The surface we are looking at is a largely helical patch where hydrophobic side chains lie beside a group of glutamates. It belongs to a cyclic-phosphate processing receiver domain-containing protein from Desulfurobacterium, and the binder covering it is a nanobody.

Here is the target: MKLFLDDIHFPPKGFKLIRTVNQLKDFVKKYEDKIEILDLDYDMGMNSVDGGNGIDFLKWLEEAVFTGKLKLNKNLRIVCHSSNTEKRMEMEEIAAGIIAFLRSQK

And here is the starting nanobody: EVQLVESGGGVVQPGGSLRLSCVASRIPISLLIVAWYRQTPGNQRDWLATIISPDVTSYADSVKGRFTVSRDNAKNTVYLQMNSLRPEDTALYYCRDRRYDYWGQGTLVTVSS

Folding the sequences together gives this model.
């Protein structure tokens, strides 16, 4: 399944829209390795009251994956869509580490 | 408490190589996630590479294939091997510990013909 985190924009065709970081955490915990793509915004606006912004999700995901609390698809793709260049680059750095870790697992 | 010190910067011709070092104190480097960044004047820091473990590394597209990050636990050091250097690689290079968010002071790399 393909998940799209954004507070205001509509997702690409075939994506499930998630409006808050805490809701995205719940979906990831439930579906684990069935998730194929995470497409993440940084700025959650007023929806940031429910789990923060996109970078907070990635920090949580990193911890969960590195400690073995979640088992995600080794072919998982993480895409960061944000007009905030600095925050998008920070998110891309974290995402790259998660992907490298997942691909190193058997 | 954690202290990181970069070294190994200098002046090199295009096509040359350098190895940067990031030495940690007060904590085993094997417990850290260390990343390398560079910055040119007037620009934000660019992420280059991260080492999570000896077999788990990641790279920015701009340096993939030219730069290699590695770790020596006995020396408490992370290295950045930079090959095929270009003038656009001229920058101040930083290492960062992502666990405690400590930064080194930086080491200058100049690539000029």
């Amino acid at each position: 399944m393909k998940l799209f985190l954004d507070d205001i924009h509509f997702p690409p065709k075939g994506f499930k829209l998630i409006r808050t970081v805490n809701q995205l955490k719940d979906f990831v915990k439930k579906y684990e390795d069935k998730i194929e793509i995470l497409d993440l915004d940084y700025d959650m606006g007023m929806n940031s009251v429910d789990g923060g912004n996109g970078i907070d999700f990635l920090k949580w995901l990193e911890e969960a994956v590195f400690t073995g609390k979640l088992k995600l698809n080794k072919n998982l793709r993480i895409v960061c869509h944000s007009s905030n260049t600095e925050k998008r680059m920070e998110m891309e750095e974290i995402a790259a580490g998660i992907i490298a870790f997942l691909r190193s697992q058997k | 408490e954690v202290q990181l010190v970069e070294s190994g910067g200098g002046v090199v011709q295009p096509g040359g190589s350098l190895r940067l070092s990031c030495v940690a104190s007060r904590i085993p480097i094997s417990l850290l996630i260390v990343a390398w960044y560079r910055q040119t004047p007037g620009n934000q820091r660019d992420w280059l590479a991260t080492i999570i473990s000896p077999d788990v590394t990641s790279y920015a597209d701009s340096v993939k294939g030219r730069f290699t990050v590695s770790r020596d636990n006995a020396k408490n050091t992370v290295y950045l091997q930079m090959n095929s250097l270009r003038p656009e690689d001229t920058a101040l290079y930083y290492c960062r510990d992502r666990r405690y968010d400590y930064w080194g002071q930086g080491t200058l790399v100049t690539v000029s013909s």

All the structures and outcomes you will see are computed, with each design judged at its predicted interface, and nothing is measured. Residues are numbered sequentially along each chain, without an antibody numbering scheme.

At the outset, the binder's Ile33, Ile52 and Val56 cover the target's Phe66, Gly97, Ala100 and Phe101. The binder's Tyr37 hydrogen-bonds to the target's Glu93, and its Arg98 forms salt bridges with that glutamate and with Glu62. Each candidate adds mutations to the best design so far and is compared with it.

We begin with proline 54 to arginine and serine 58 to alanine, which yield a tighter predicted binder. Both are in CDR2. Position 54 has no steady target contact before or after, while Ala58 rests on the target's Ala96 as serine did. Dropping a hydroxyl may suit that nonpolar spot, but we cannot divide the credit. We keep both mutations.

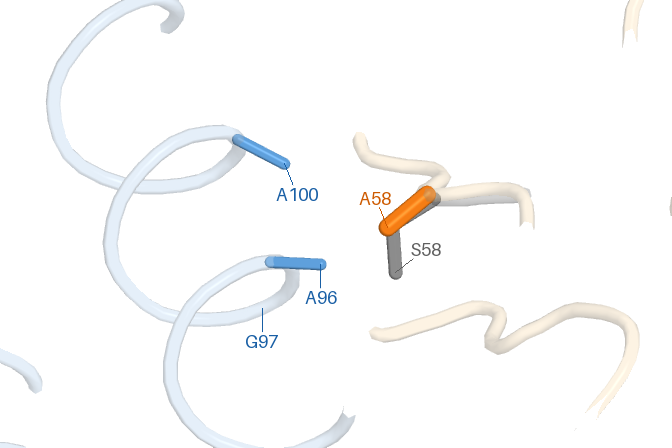
Serine 58 to alanine near the target's Ala96, Gly97 and Ala100, with the old side chain gray, the new one orange and target residues blue. In every panel, a dashed line is a polar contact in that particular model; the description keeps to bonds found in a majority of the models.

For threonine 50 to tyrosine with valine 56 to tryptophan, the computed verdict is strongly detrimental. The model cannot place this candidate confidently. In CDR2, Thr50 only grazes the target's Glu93, and Val56 fits against its Ala100 and Phe101. Two large rings may need more room than these sites offer.

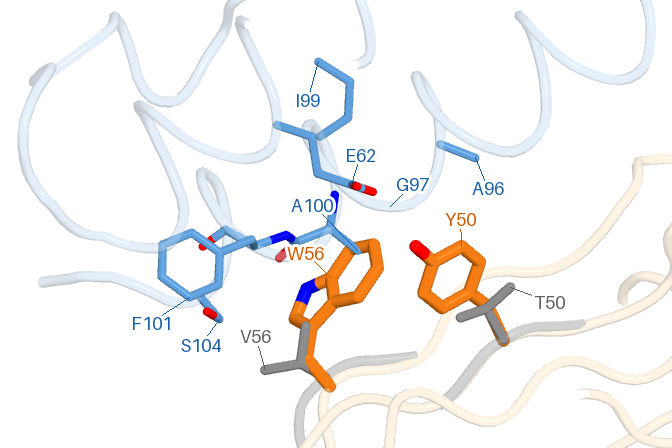
Threonine 50 to tyrosine and valine 56 to tryptophan, laid onto the earlier pose near the target's Ala96, Gly97, Ala100 and Phe101.

Grafting on isoleucine 52 to methionine and valine 56 to proline greatly loosens the modelled grip. No reliable pose emerges. The original pair covers the target's Phe66, Gly97, Ala100 and Phe101. Both replacements are nonpolar, so I suspect shape: methionine is longer and more flexible, and proline constrains the backbone.

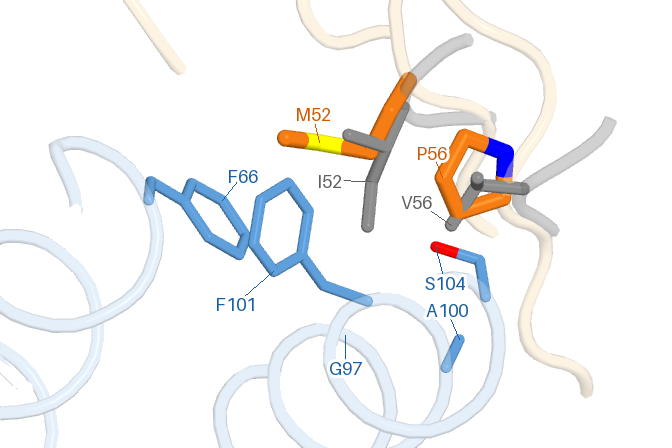
Isoleucine 52 to methionine and valine 56 to proline, overlaid on the earlier pose by the target's Phe66, Gly97, Ala100 and Phe101.

Introducing threonine 50 to aspartate and threonine 57 to alanine sharply decreases predicted affinity. The pose is uncertain here too. These CDR2 threonines merely brush the target's Glu93 and Ala100, respectively. Aspartate would put a negative charge beside Glu93, a plausible cost, although the alanine may also contribute.

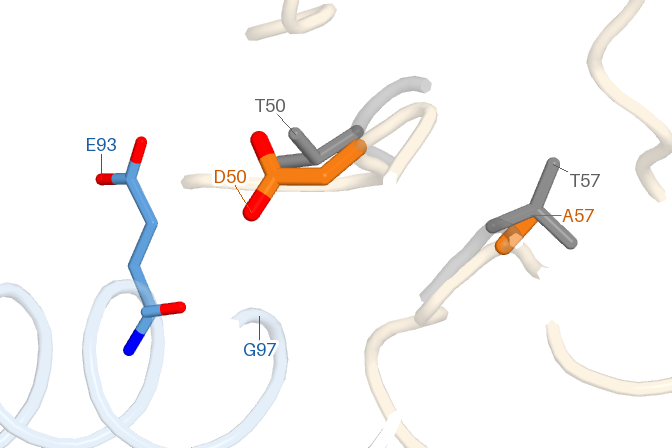
Threonine 50 to aspartate and threonine 57 to alanine, set onto the earlier pose near the target's Glu93 and Gly97.

Isoleucine 52 to valine and serine 53 to proline give a binder expected to hold more tightly. Val52 keeps the target's Phe66 and trades Gly97 for Phe101, and Pro53 adds a contact with Phe66 where serine had no steady partner. Compact nonpolar groups seem to suit these rings. Elsewhere, the binder's Ala35 and Gln44 reach the target's Glu93 and Thr85, and its Trp47 replaces Asp46 against the target's Met89. Both mutations go forward.

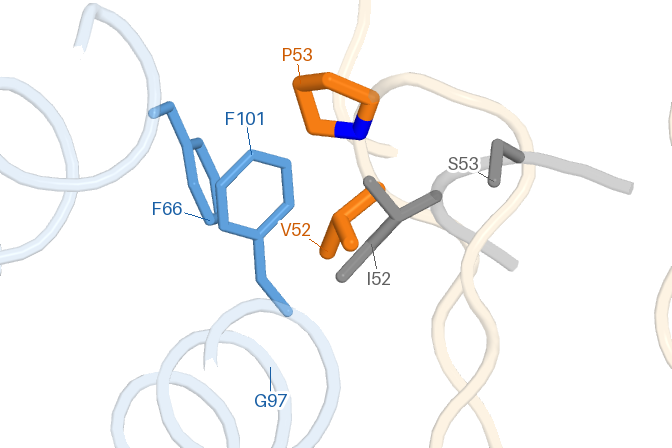
Isoleucine 52 to valine and serine 53 to proline beside the target's Phe66, Gly97 and Phe101.

Now take isoleucine 29 to valine in CDR1 and tyrosine 100 to arginine in CDR3, where the predicted verdict is beneficial. Neither position touches the target steadily, before or after. Yet the binder's Thr50 now packs against and hydrogen-bonds to the target's Glu93, while its Ala35 and Tyr37 let go. Extra positive charge might suit this acidic surface, but the contacts do not tell us how either mutation acts. This becomes the best design so far.

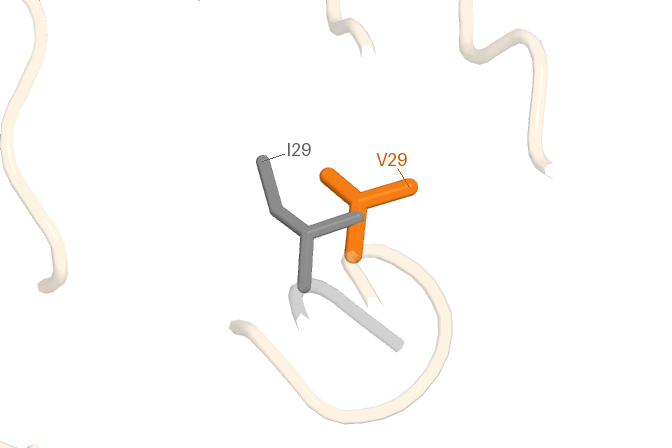
Isoleucine 29 to valine, with no target residue close enough to draw.

Adding proline 28 to alanine and valine 52 to isoleucine is predicted to loosen the grip considerably. Position 28, in CDR1, has no steady contact either way. Ile52 touches the target's Phe66 and Phe101, where valine now touches only Phe66. However, the binder's Pro53 loses Phe66, and Thr50 surrenders the target's Glu93 to Tyr37. The extra methyl group may disturb the fit.

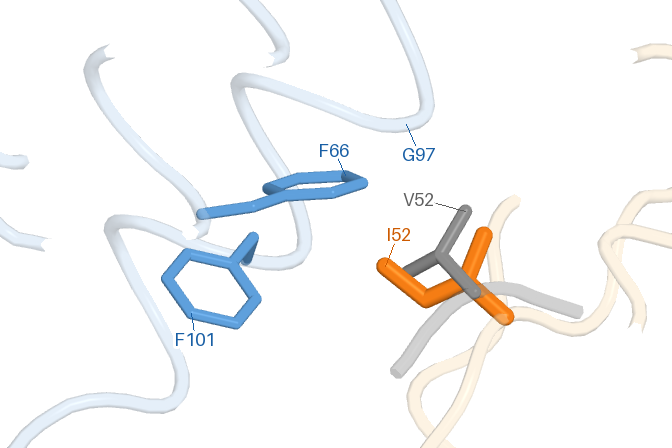
Valine 52 to isoleucine near the target's Phe66, Gly97 and Phe101.

With proline 28 to leucine and arginine 54 to proline, computed affinity falls steeply. We get no trustworthy pose. In the best design so far, Pro28 has no steady contact, but Arg54 has come to lie against the target's Phe101. Arginine's long, flat-ended side chain suits an aromatic face, and losing it may matter, as may reshaping CDR1.

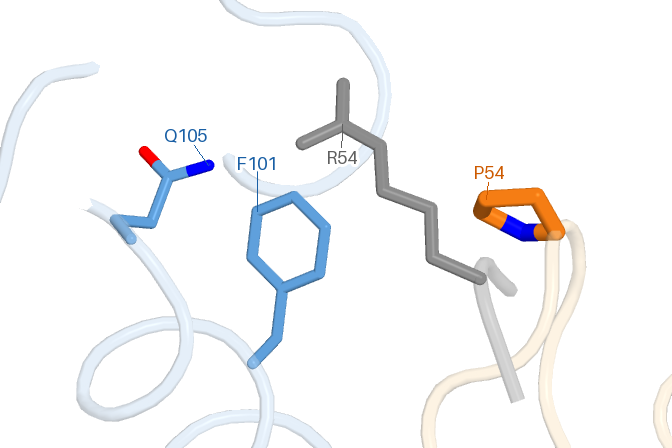
Arginine 54 to proline near the target's Phe101 and Gln105.

Threonine 57 to glutamate and arginine 96 to proline produce a far looser binder in the model. Its placement is unresolved. Thr57 hardly touches the target's Ala100, whereas Arg96, in CDR3, forms a salt bridge with the target's Glu90. Proline cannot make that bridge, and both mutations shift the binder's charge toward negative, probably unwelcome on this surface.

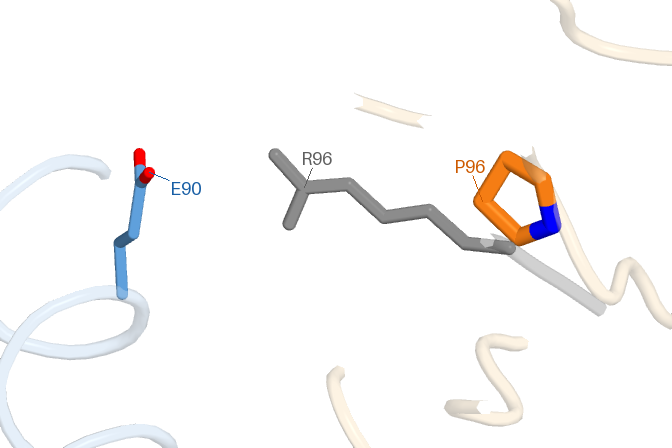
Arginine 96 to proline, laid onto the earlier pose near the target's Glu90.

The prediction for valine 52 to isoleucine with arginine 100 to tyrosine is markedly unfavorable. Ile52 again adds the target's Phe101 to Phe66, and position 100 still has no steady partner. The binder's Thr50 loses the target's Glu93 as Ala35 and Tyr37 return to it. Isoleucine now features in two large setbacks, which points toward valine here, though neither tests it alone.

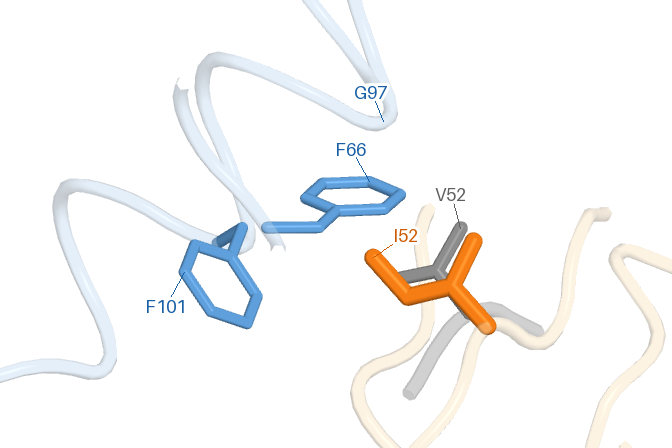
Valine 52 to isoleucine against the target's Phe66, Gly97 and Phe101.

Bringing in arginine 54 to histidine and alanine 58 to isoleucine weakens the predicted hold substantially. Both positions keep their target partners, Phe101 and Ala96. The binder's Ile33 gains the target's Glu62, but Trp47 loses Met89, and Tyr37 again replaces Thr50 at Glu93. Bulk at 58 may nudge the binder aside, or the lost charge at 54 may be responsible.

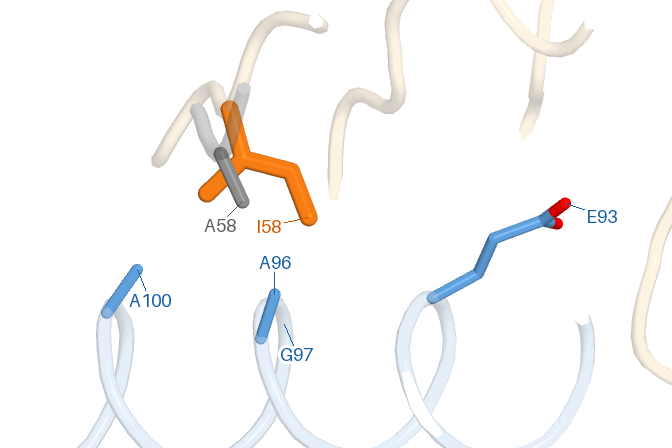
Alanine 58 to isoleucine near the target's Glu93, Ala96, Gly97 and Ala100.

Valine 56 to leucine and arginine 96 to lysine cause a large drop in expected affinity. Conservative as they look, they leave no dependable pose. Leucine branches differently from the valine that fits the target's Ala100 and Phe101. Lysine keeps the charge but lacks arginine's broad hydrogen-bonding group for the target's Glu90. Either difference could matter.

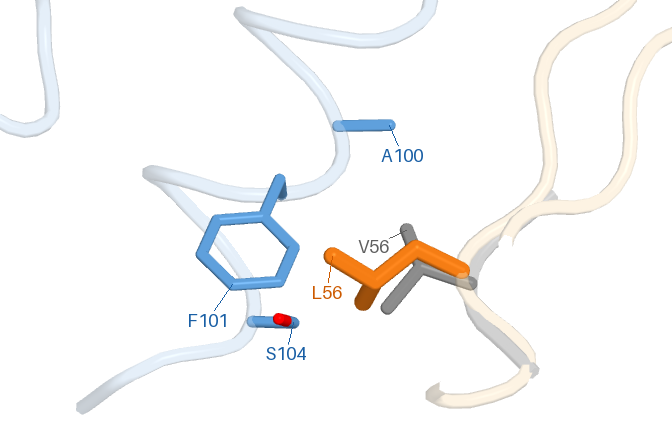
Valine 56 to leucine, overlaid on the earlier pose near the target's Ala100, Phe101 and Ser104.

Arginine 54 to valine and arginine 98 to serine make for a much looser predicted binder. The model finds no convincing placement. Arg54 lies on the target's Phe101, while Arg98, in CDR3, bridges the target's Glu62 and Glu93 and packs against Glu93 and Ile94. Serine has neither the charge nor the length for that job, which likely explains part of the loss.

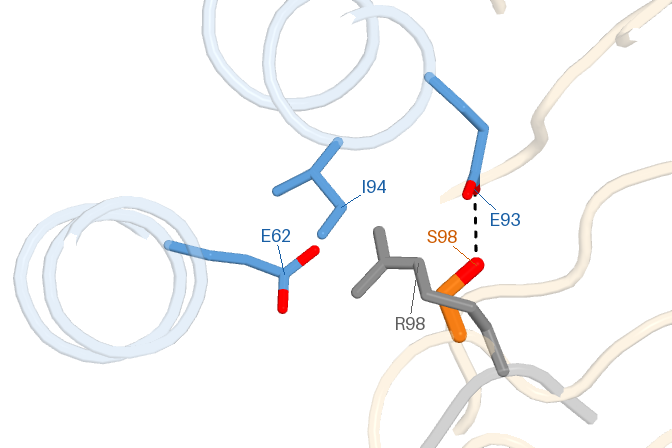
Arginine 98 to serine near the target's Glu62, Glu93 and Ile94.

For proline 53 to glutamate and arginine 99 to glutamate, the modelled verdict is detrimental. The loss is clear without being severe. Glu53 still meets the target's Phe66, though the binder's Ile33 no longer does, and its Gln44 gains the target's Thr85. Reversing the charge at 99, in CDR3, removes a salt bridge to the target's Glu63, as we would expect when like charges meet.

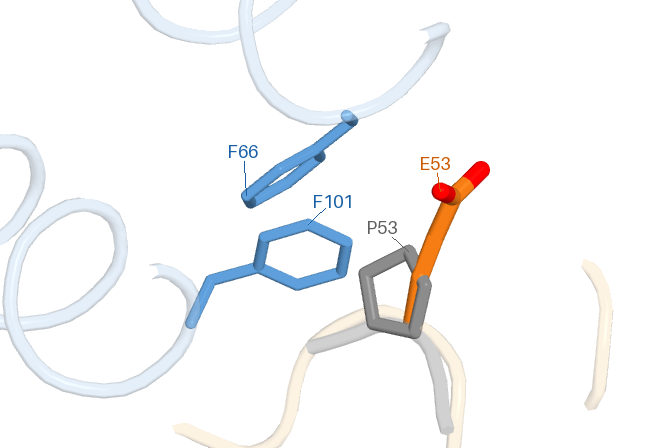
Proline 53 to glutamate beside the target's Phe66 and Phe101.

Grafting threonine 50 to arginine and arginine 96 to asparagine onto the best design so far badly loosens its computed grip. There is no settled pose. Arginine might seem a natural partner for the target's Glu93, but it could be too long for the space where threonine hydrogen-bonds. Meanwhile, neutral asparagine cannot keep the salt bridge to the target's Glu90.

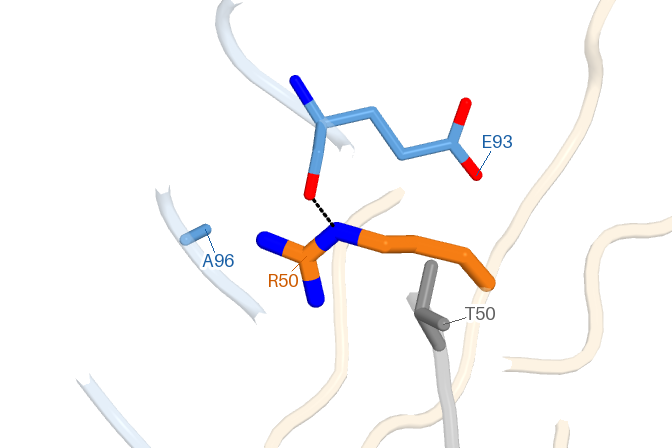
Threonine 50 to arginine, set onto the earlier pose near the target's Glu93 and Ala96.

Introducing isoleucine 33 to arginine and valine 52 to asparagine lowers predicted affinity dramatically. The binder's position is left in doubt. Ile33, from CDR1, and Val52, from CDR2, both press on the target's Phe66. Replacing them with charged and polar groups probably spoils the hydrophobic cover over that ring.

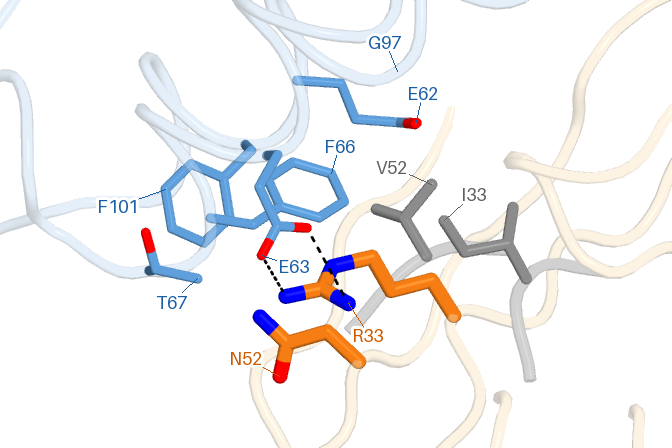
Isoleucine 33 to arginine and valine 52 to asparagine, laid onto the earlier pose near the target's Glu62, Glu63, Phe66 and Phe101.

Proline 53 to phenylalanine and arginine 54 to valine yield a binder predicted to be far looser. The new residues still touch the target's Phe66 and Phe101, respectively. But the binder's Trp47 leaves the target's Met89, and Thr50 cedes Glu93 to Tyr37. Perhaps the altered loop seats the whole binder differently, so hydrophobic contact alone is not enough.

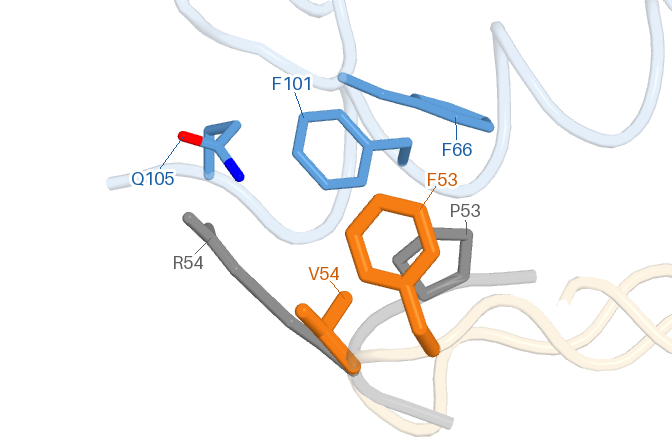
Proline 53 to phenylalanine and arginine 54 to valine near the target's Phe66, Phe101 and Gln105.

The computed verdict on proline 53 to serine with arginine 100 to tyrosine is heavily negative. Serine only skims the target's Phe66 and Phe101, and position 100 remains without a steady contact. At the target's Glu93, the binder's Tyr37 and Arg96 engage while Thr50 lets go, and its Arg99 loses the target's Glu63. Poorer packing and reduced positive charge could both contribute.

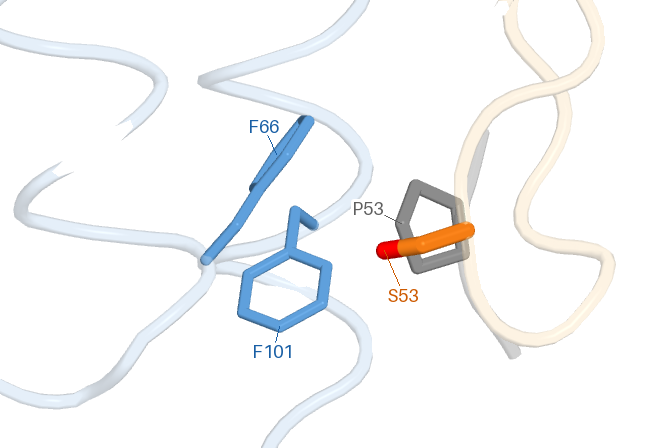
Proline 53 to serine near the target's Phe66 and Phe101.

The best design overall, then, is the sixth candidate. It carries Val29, Val52, Pro53, Arg54, Ala58 and Arg100, has a confidently modelled interface, and is predicted to bind far better than the start.

Its sequence is: EVQLVESGGGVVQPGGSLRLSCVASRIPVSLLIVAWYRQTPGNQRDWLATIVPRDVTAYADSVKGRFTVSRDNAKNTVYLQMNSLRPEDTALYYCRDRRRDYWGQGTLVTVSS

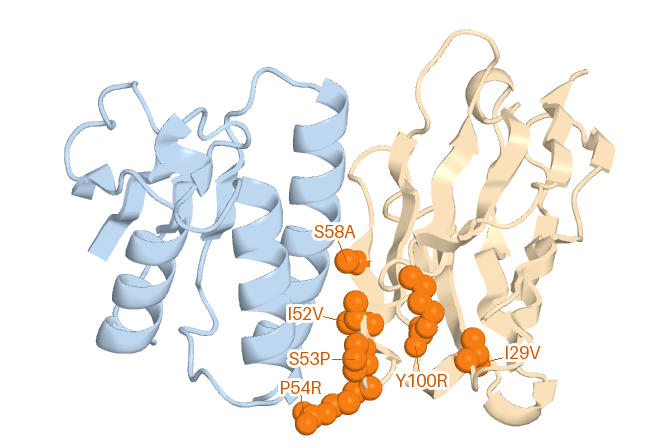
The final complex, with the target pale blue, the binder pale orange and side chains that differ from the start as orange spheres.

So what does this target want? Mutations always come in pairs here, so preferences at single positions are inferences. The predictions favor compact nonpolar side chains on the hydrophobic patch: the binder's Ile33, Val52 and Pro53 around the target's Phe66, Val56 against Ala100 and Phe101, and Ala58 against Ala96. The binder's Arg54 also covers Phe101, and its framework Trp47 spans the target's Met89, Glu93 and Ala96.

For the glutamates, the predictions favor arginines in CDR3, with the binder's Arg96 meeting the target's Glu90, Arg98 meeting Glu62 and Glu93, and Arg99 meeting Glu63. Arg100 may help without touching. Binder position 50 appears to need a small, neutral hydrogen-bond donor for the target's Glu93; once Thr50 has that bond, every candidate that trades it for Tyr37's fares far worse. The models argue against extra bulk at binder positions 50, 52, 56 and 58, against polar replacements around the target's Phe66, and against removing arginines or adding acids opposite its glutamates.